Student: A tyrosine on a helix near the target's N-terminus meets all three binding loops of this nanobody. The target is a uracil DNA glycosylase superfamily protein from Bacillales.

Target sequence: MNTDDYLQHFLPYIKDLPEPNQLQRSDLIHPNFLIEKNGNLEMYFSPHNEFINSGAKLVIVGITPGWTQMKRAFQEAKQQLGEGASLDNIIKSSKLVARFAGPMRKHLIEMLDTCGVHEIFGLRSCHLLFDHACDLLHTTSVIKYPVFIKGKNYTGYSPKIEQSTLLKTYAYGAFPEELKKIKSKFLLVPLGKRVSAVISKLVENGEIPGDYCLFGFPHPSGANGHRLKQFAEAKDHLQSIVRAYSRQK

Starting nanobody, numbered sequentially along the chain: EVQLVESGGGVVQPGGSLRLSCAASGFTFGIFTMYWYRQAAGIERELIAYITKNGKTAYVDSVKGRFTISRDNSENTMYLQMNSLRAEDTGLYYCARSHYPGLDGPIPASNLQHWGQGTLVTVSS

Backbone model:
Amino acid sequence: MNTDDYLQHFLPYIKDLPEPNQLQRSDLIHPNFLIEKNGNLEMYFSPHNEFINSGAKLVIVGITPGWTQMKRAFQEAKQQLGEGASLDNIIKSSKLVARFAGPMRKHLIEMLDTCGVHEIFGLRSCHLLFDHACDLLHTTSVIKYPVFIKGKNYTGYSPKIEQSTLLKTYAYGAFPEELKKIKSKFLLVPLGKRVSAVISKLVENGEIPGDYCLFGFPHPSGANGHRLKQFAEAKDHLQSIVRAYSRQK
Amino acid sequence: EVQLVESGGGVVQPGGSLRLSCAASGFTFGIFTMYWYRQAAGIERELIAYITKNGKTAYVDSVKGRFTISRDNSENTMYLQMNSLRAEDTGLYYCARSHYPGLDGPIPASNLQHWGQGTLVTVSS
């Protein structure tokens, strides 16, 4: 049973959406789904961020969900609702379809496999984390909900998280509380420098444990032109953390 | 942007009743915990009641049985029904919102960021 019922609040608006193949940006970037606005920042509900995998052993953290993830989550939620799925199944299926797709997923899997993550879980490759071994994986963001600034995806820099009261309360309040709901010891993969900075501060403050954080892990986006260099520089360190995790009891 | 506007304050005799309202805009009201605080002269704001998104309520002992917090999510409005008013209930009454959805329970006033301007309740004979 889902103890967080935010999907229930938005359910009537989801029912009124066009069919999944007809969804437009204006259907979703719409007052009906607005969580909060602060200056030029607008934060919107998305069903995929209501799912928390409390048994996960690998947690991958981005800055905030983007438009593509939001659209996929709503398409799935609308389809599943039309098929009569339970609310719990809707939030889980929305998460599964929304997390990392296309070239970004490929880059992520390649880096994780090179770090030996698949081996410590007995998998032939981390691509299985998105399929048969999905119970091992939790994906999330330091800013739980999609954020847009002047109609574009927020990327962590303008404004910086620390310059926004809205963003700070999610990154330093809601995010560590979400992580406390994961009962397993886990490897934590911060994607890129901004996420690493947030997680580093949470570790310094004692809010989350730092022992198995893969600091230095590059953002897997195709837009990150420095990914290969960043990974080459961090690889030995990342591998040592993964081996340390595999040796813990 | 988040706005909270209180209304319904006034002058009332001891034993009287008032109903305060807090009109909310700029956020999805129905998914946040909402709070009433009051501030007597020369004292820090004190929590008196809160109501979660699901309608669960909590009160400080001094108002239990006399005050009732409620919300109407379709009107984006929270209410405080105050009965059997006492002189000690005199003060500015503020509504406030939790930092983010899912944050329930008592929160010190110094930790909240979204406040109304307050509405004055005066209980005097």

Tutor: That is target Tyr6. Nanobody loop CDR1 also lies along the target strand from Ile35 to Lys37, while CDR3 reaches the helix bearing target Tyr170. All structures and binding effects here are computational predictions that experiments would have to confirm.

Student: What happens to the nanobody with histidine in place of Gly30 and threonine in place of Ile31?

Tutor: It is a far poorer predicted binder than the start. Gly30 only grazes target His9, but Ile31 nestles among target Tyr6, His9, Phe10 and Ile35. Polar threonine may suit that largely hydrophobic patch badly, though the variant cannot be placed reliably and either change could be responsible.

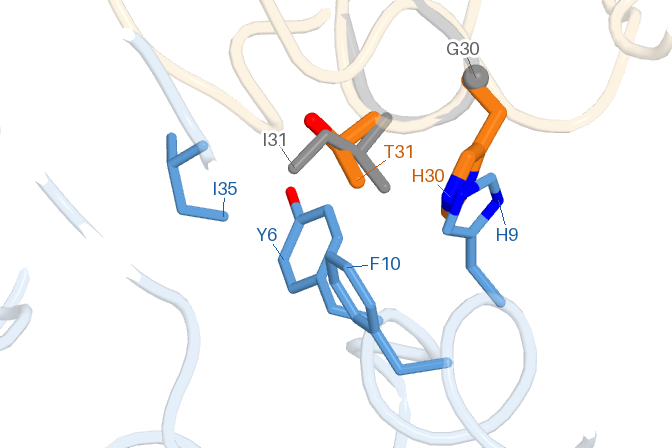
Threonine in place of Ile31 and histidine in place of Gly30, overlaid on the earlier pose, with old side chains gray, new ones orange and target Tyr6, His9, Phe10 and Ile35 blue. Dashes in these pictures mark polar contacts in a single prediction; only those that persist from model to model count as bonds in the text.

Student: And arginine in place of Phe27?

Tutor: This is predicted to destabilize the complex greatly. The CDR1 phenylalanine rests against target Glu36. Arginine could in principle pair with that acid, yet no dependable pose emerges, so perhaps the ring helps shape the loop.

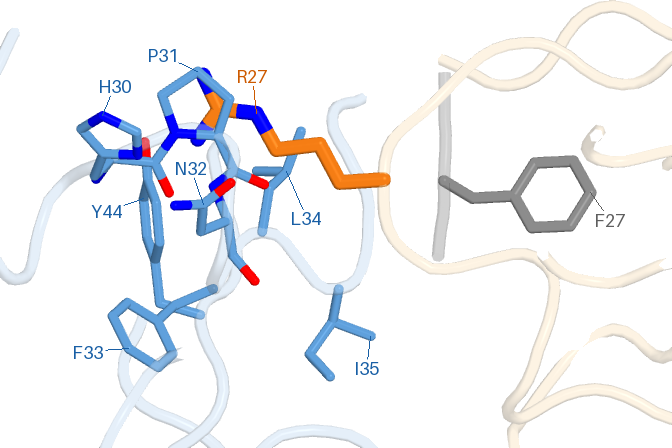
Arginine in place of Phe27, overlaid on the earlier pose, with target Pro31, Leu34 and Ile35.

Student: In CDR3, what about valine in place of Pro101 and threonine in place of Gln113?

Tutor: Predicted binding is about unchanged. Proline touches target Tyr6 and Tyr170; valine keeps the first contact and meets the second through a backbone hydrogen bond. The shorter threonine scarcely reaches target Thr165, where glutamine rests. The start remains the running best.

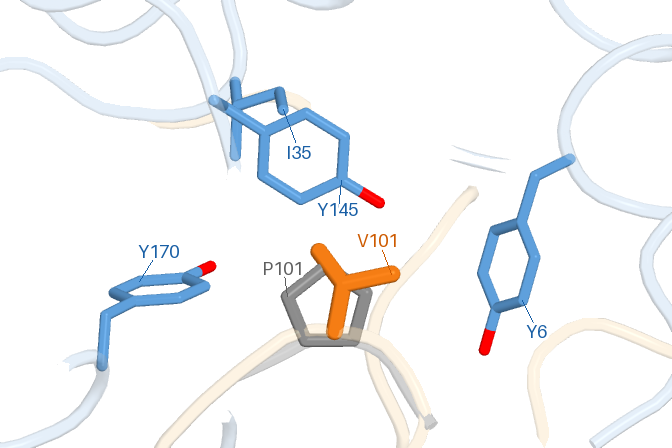
Valine in place of Pro101, with target Tyr6, Ile35, Tyr145 and Tyr170.

Student: How about valine in place of Ile31 and tyrosine in place of Asn54?

Tutor: That design underperforms badly in silico. Valine offers the patch around target Phe10 one carbon less, and tyrosine adds bulk in CDR2 where asparagine just brushes target Asp5. Either might matter, but the new contacts are uncertain.

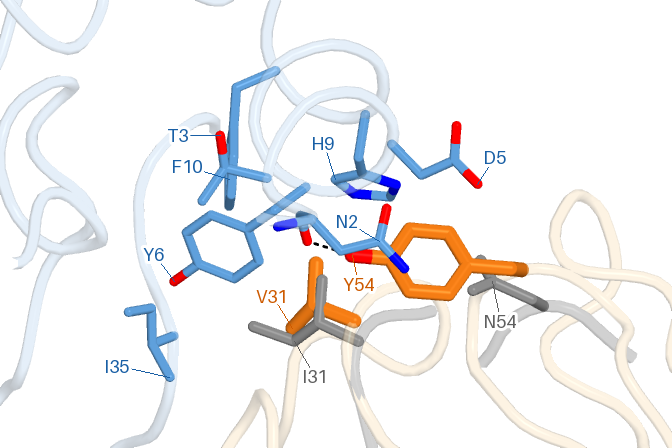
Valine in place of Ile31 and tyrosine in place of Asn54, with target Asp5, Tyr6, Phe10 and Ile35.

Student: What of leucine in place of Gly26 and leucine in place of Ile31?

Tutor: It is expected to bind about as well as the start, and is set aside. Position 26 keeps its hydrogen bond to target Lys37, which uses only backbone atoms. Leu31 loses target Ile35 but still covers Tyr6, His9 and Phe10, suggesting that an equally large hydrophobic group suffices.

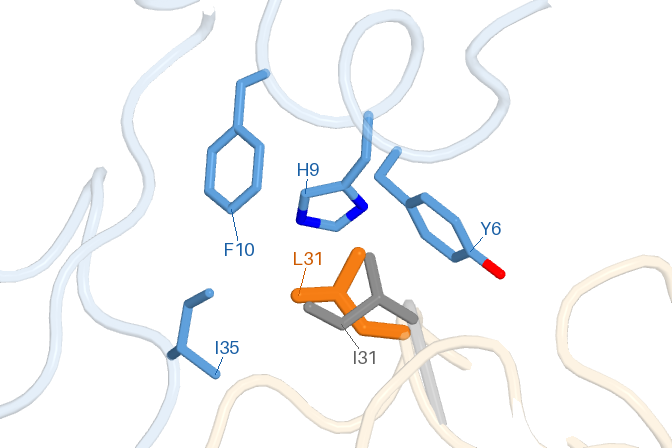
Leucine in place of Ile31, with target Tyr6, His9, Phe10 and Ile35.

Student: And leucine in place of Gly30 with methionine in place of Pro101?

Tutor: This is a poorer predicted binder. Both changes add bulk, one beside target His9 and one where proline meets target Tyr6 and Tyr170. Without a trustworthy pose, poor fit is only a guess.

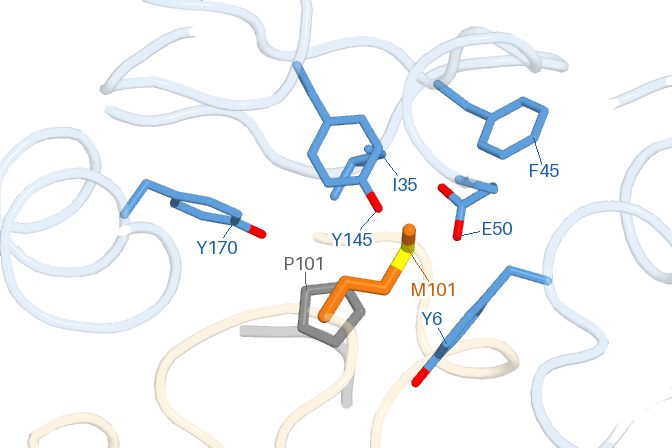
Methionine in place of Pro101, with target Tyr6, Ile35, Tyr145 and Tyr170.

Student: What does asparagine in place of His99 do?

Tutor: It outperforms the start in silico and becomes the running best. The contacts do not explain why. In CDR3, histidine leans on target Thr169 whereas asparagine only skims it, and the nanobody loses Val2's contact with target Glu36 and Gly26's bond to target Lys37.

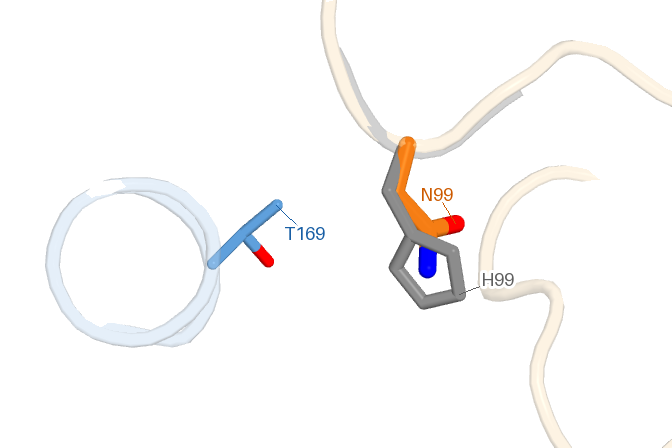
Asparagine in place of His99, beside target Thr169.

Student: Keeping Asn99, what about isoleucine in place of Thr28 and tyrosine in place of Arg97?

Tutor: A much weaker binder is expected. Thr28 hydrogen-bonds to the backbone of target Leu34 and Ile35, and Arg97 in CDR3 forms a salt bridge with target Glu36. The variant has no reliable placement, but it lacks threonine's hydroxyl and arginine's charge, and either loss could contribute.

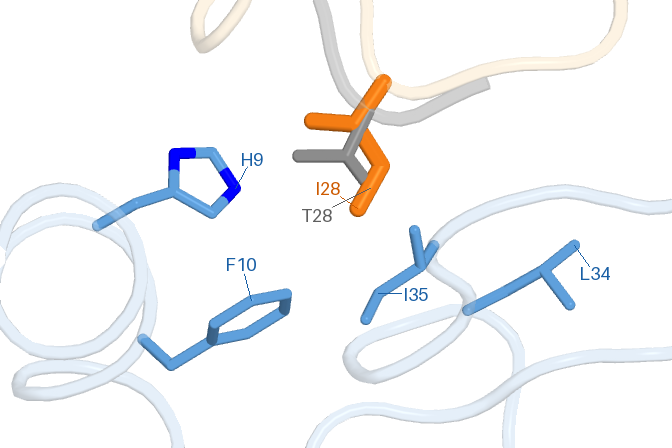
Isoleucine in place of Thr28, with target His9, Phe10, Leu34 and Ile35.

Student: And tryptophan in place of Thr28, alone?

Tutor: It comes out roughly level in silico, so the running best stands. Tryptophan gives up target His9 and the Leu34 bond, but spreads over target Phe10, Tyr13 and Ile35 while keeping the backbone bond to Ile35. Nanobody Val2 also regains target Glu36. The added packing plausibly offsets the losses.

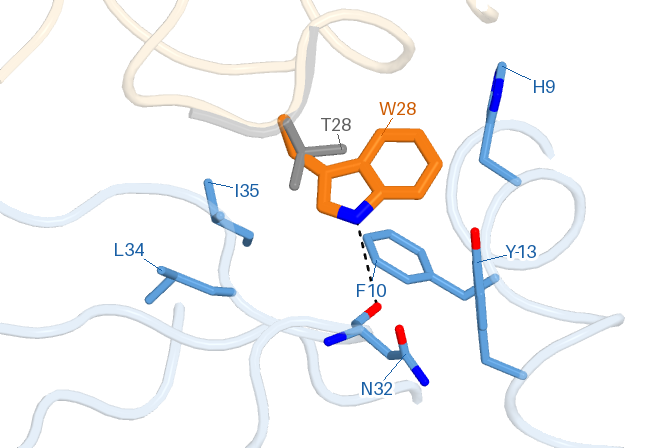
Tryptophan in place of Thr28, with target Phe10, Tyr13, Leu34 and Ile35.

Student: What follows from alanine in place of Gly30 and isoleucine in place of Pro101?

Tutor: The pair is predicted to stabilize the complex, and both join the running best. Alanine, like glycine, hardly meets target His9. Isoleucine keeps target Tyr6, adds Ile35 and Tyr145, and bonds through its backbone to Tyr170, although nanobody Gln113 loses a hydrogen bond to target Thr169. Fuller hydrophobic packing is the likely reason, but neither change is tested alone.

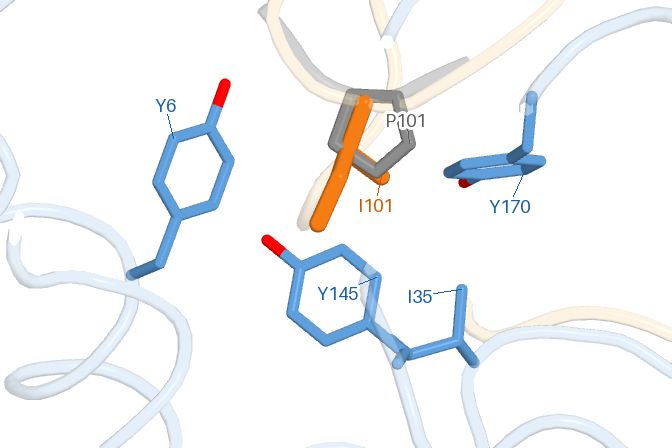
Isoleucine in place of Pro101, with target Tyr6, Ile35, Tyr145 and Tyr170.

Student: How about arginine in place of Lys53 and phenylalanine in place of Tyr100?

Tutor: Predicted binding hardly moves, and neither is kept. In CDR2, lysine lies against target Tyr6; arginine adds a hydrogen bond there and a salt bridge to target Asp5. Phenylalanine covers target Tyr170, Gly173 and Ala174 as tyrosine does, so the hydroxyl seems dispensable. Target Thr169 gains nanobody Phe100 and Gln113 as partners but loses Asn99.

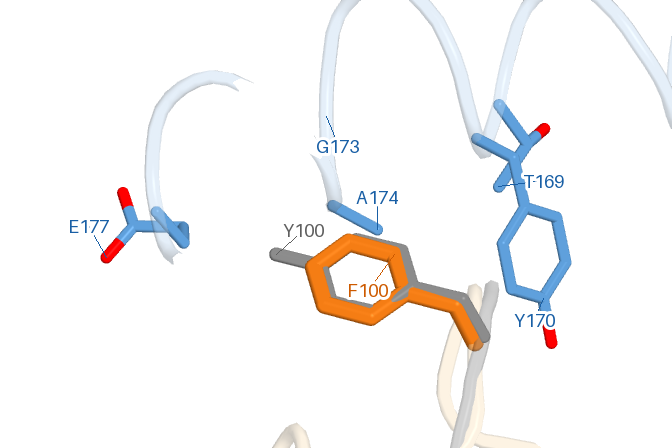
Phenylalanine in place of Tyr100, with target Thr169, Tyr170, Gly173 and Ala174.

Student: And valine in place of Thr28 with leucine in place of Gly102?

Tutor: This design is expected to be a far weaker binder. Valine touches target His9 and Ile35 but loses the hydrogen bonds to the target backbone, and nanobody Phe27 leaves target Glu36. Leucine presses against target Tyr6 and Lys144, while glycine's backbone bond to Tyr6 passes to nanobody Ile101. Disrupted strand pairing or added CDR3 bulk could account for it.

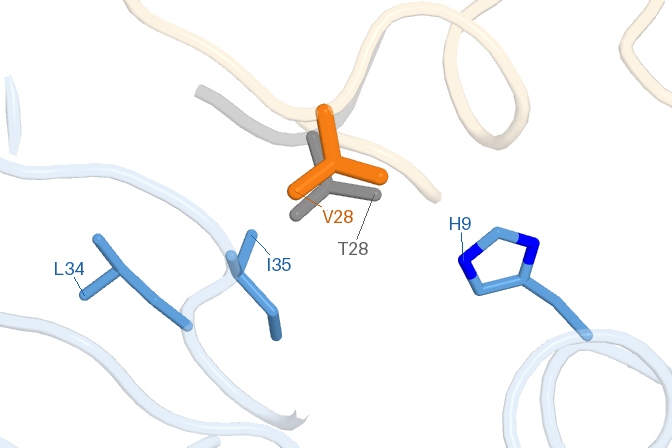
Valine in place of Thr28, with target His9, Leu34 and Ile35.

Student: What about serine in place of Phe27 and leucine in place of His114?

Tutor: In silico it underperforms by a wide margin, with no convincing pose. Phe27 sits against target Glu36, whereas His114 in CDR3 only brushes target Glu36 and Thr165. The earlier arginine result points toward the missing phenyl ring, without clearing the leucine.

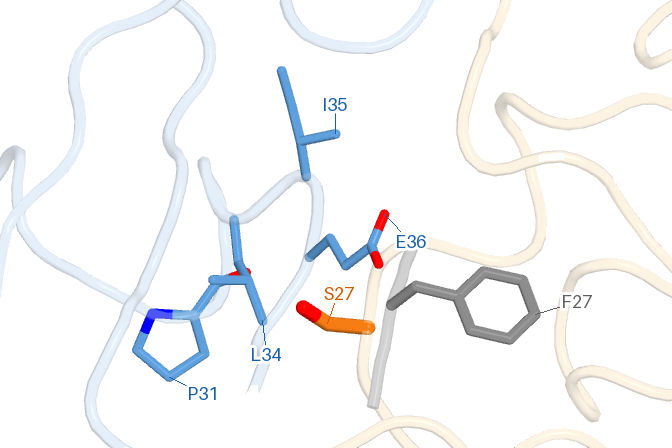
Serine in place of Phe27, overlaid on the earlier pose, with target Leu34, Ile35 and Glu36.

Student: And arginine in place of Gly26 with leucine in place of Ile31?

Tutor: It is a comparable predicted binder, leaving the running best as it is. Gly26's backbone bond to target Lys37, present again in the running best, gives way to glancing contacts. Leucine preserves isoleucine's partners, and nanobody Thr28 gains packing against target Ile35, which may compensate.

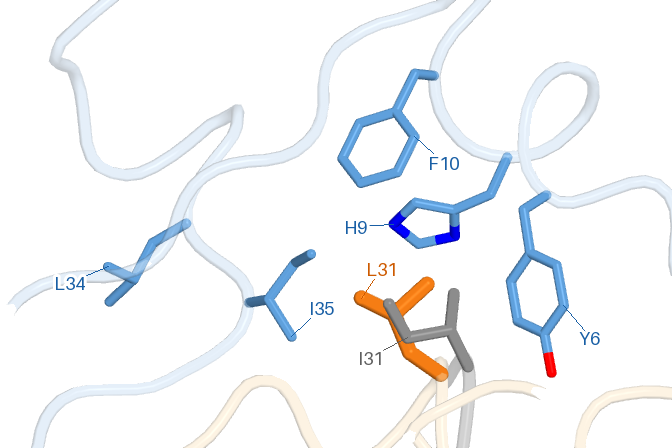
Leucine in place of Ile31, with target Tyr6, His9, Phe10 and Ile35.

Student: In CDR2, what of aspartate in place of Thr52 and aspartate in place of Asn54?

Tutor: Together they give a better predicted binder, and both are kept. Neither position makes steady contact with the target before or after, so the contacts leave this gain unexplained.

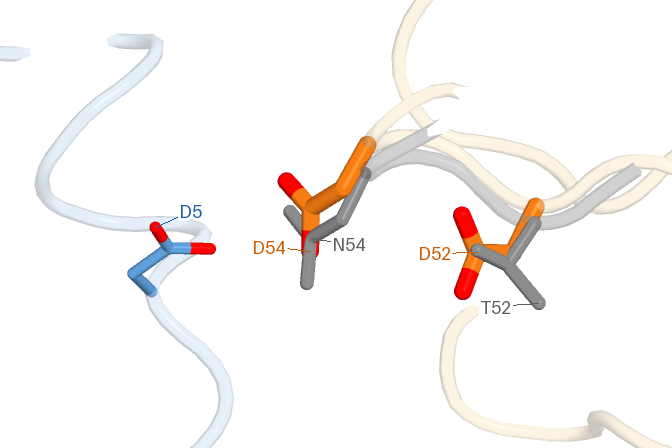
Aspartate in place of both Thr52 and Asn54, with target Asp5.

Student: Which design is best overall?

Tutor: The one carrying Ala30, Asp52, Asp54, Asn99 and Ile101. It far outperforms the start in silico, though confidence in its modelled interface is moderate.

Its sequence: EVQLVESGGGVVQPGGSLRLSCAASGFTFAIFTMYWYRQAAGIERELIAYIDKDGKTAYVDSVKGRFTISRDNSENTMYLQMNSLRAEDTGLYYCARSNYIGLDGPIPASNLQHWGQGTLVTVSS

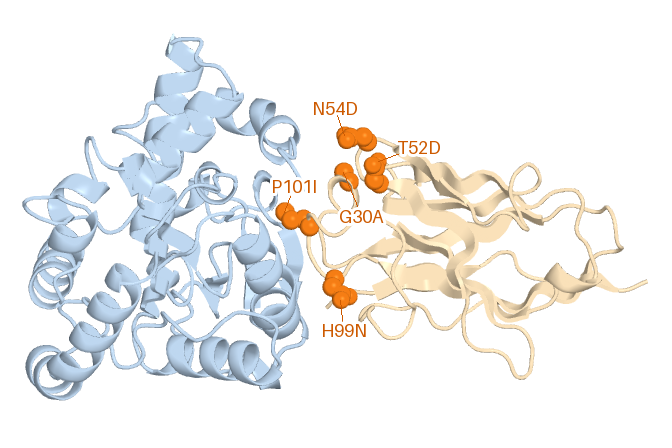
The whole final complex, with the target pale blue, the nanobody pale orange and side chains differing from the start as orange spheres.

Student: So what does this target want from a binder?

Tutor: In CDR1, the predictions favor phenylalanine at 27, isoleucine or leucine at 31 against target Tyr6 and Phe10, and a residue at 28 that preserves backbone pairing with target Ile35, as threonine and tryptophan do. In CDR3, they favor Arg97 opposite target Glu36, asparagine at 99, an aromatic ring at 100 over target Gly173, and isoleucine at 101 among the target's tyrosines. The CDR2 aspartates are favored as a pair.

They argue most directly against replacing nanobody Phe27. From paired changes, they also discourage shrinking 31, adding bulk at 30, 54 or 102, putting valine or isoleucine at 28, and removing the charge at 97.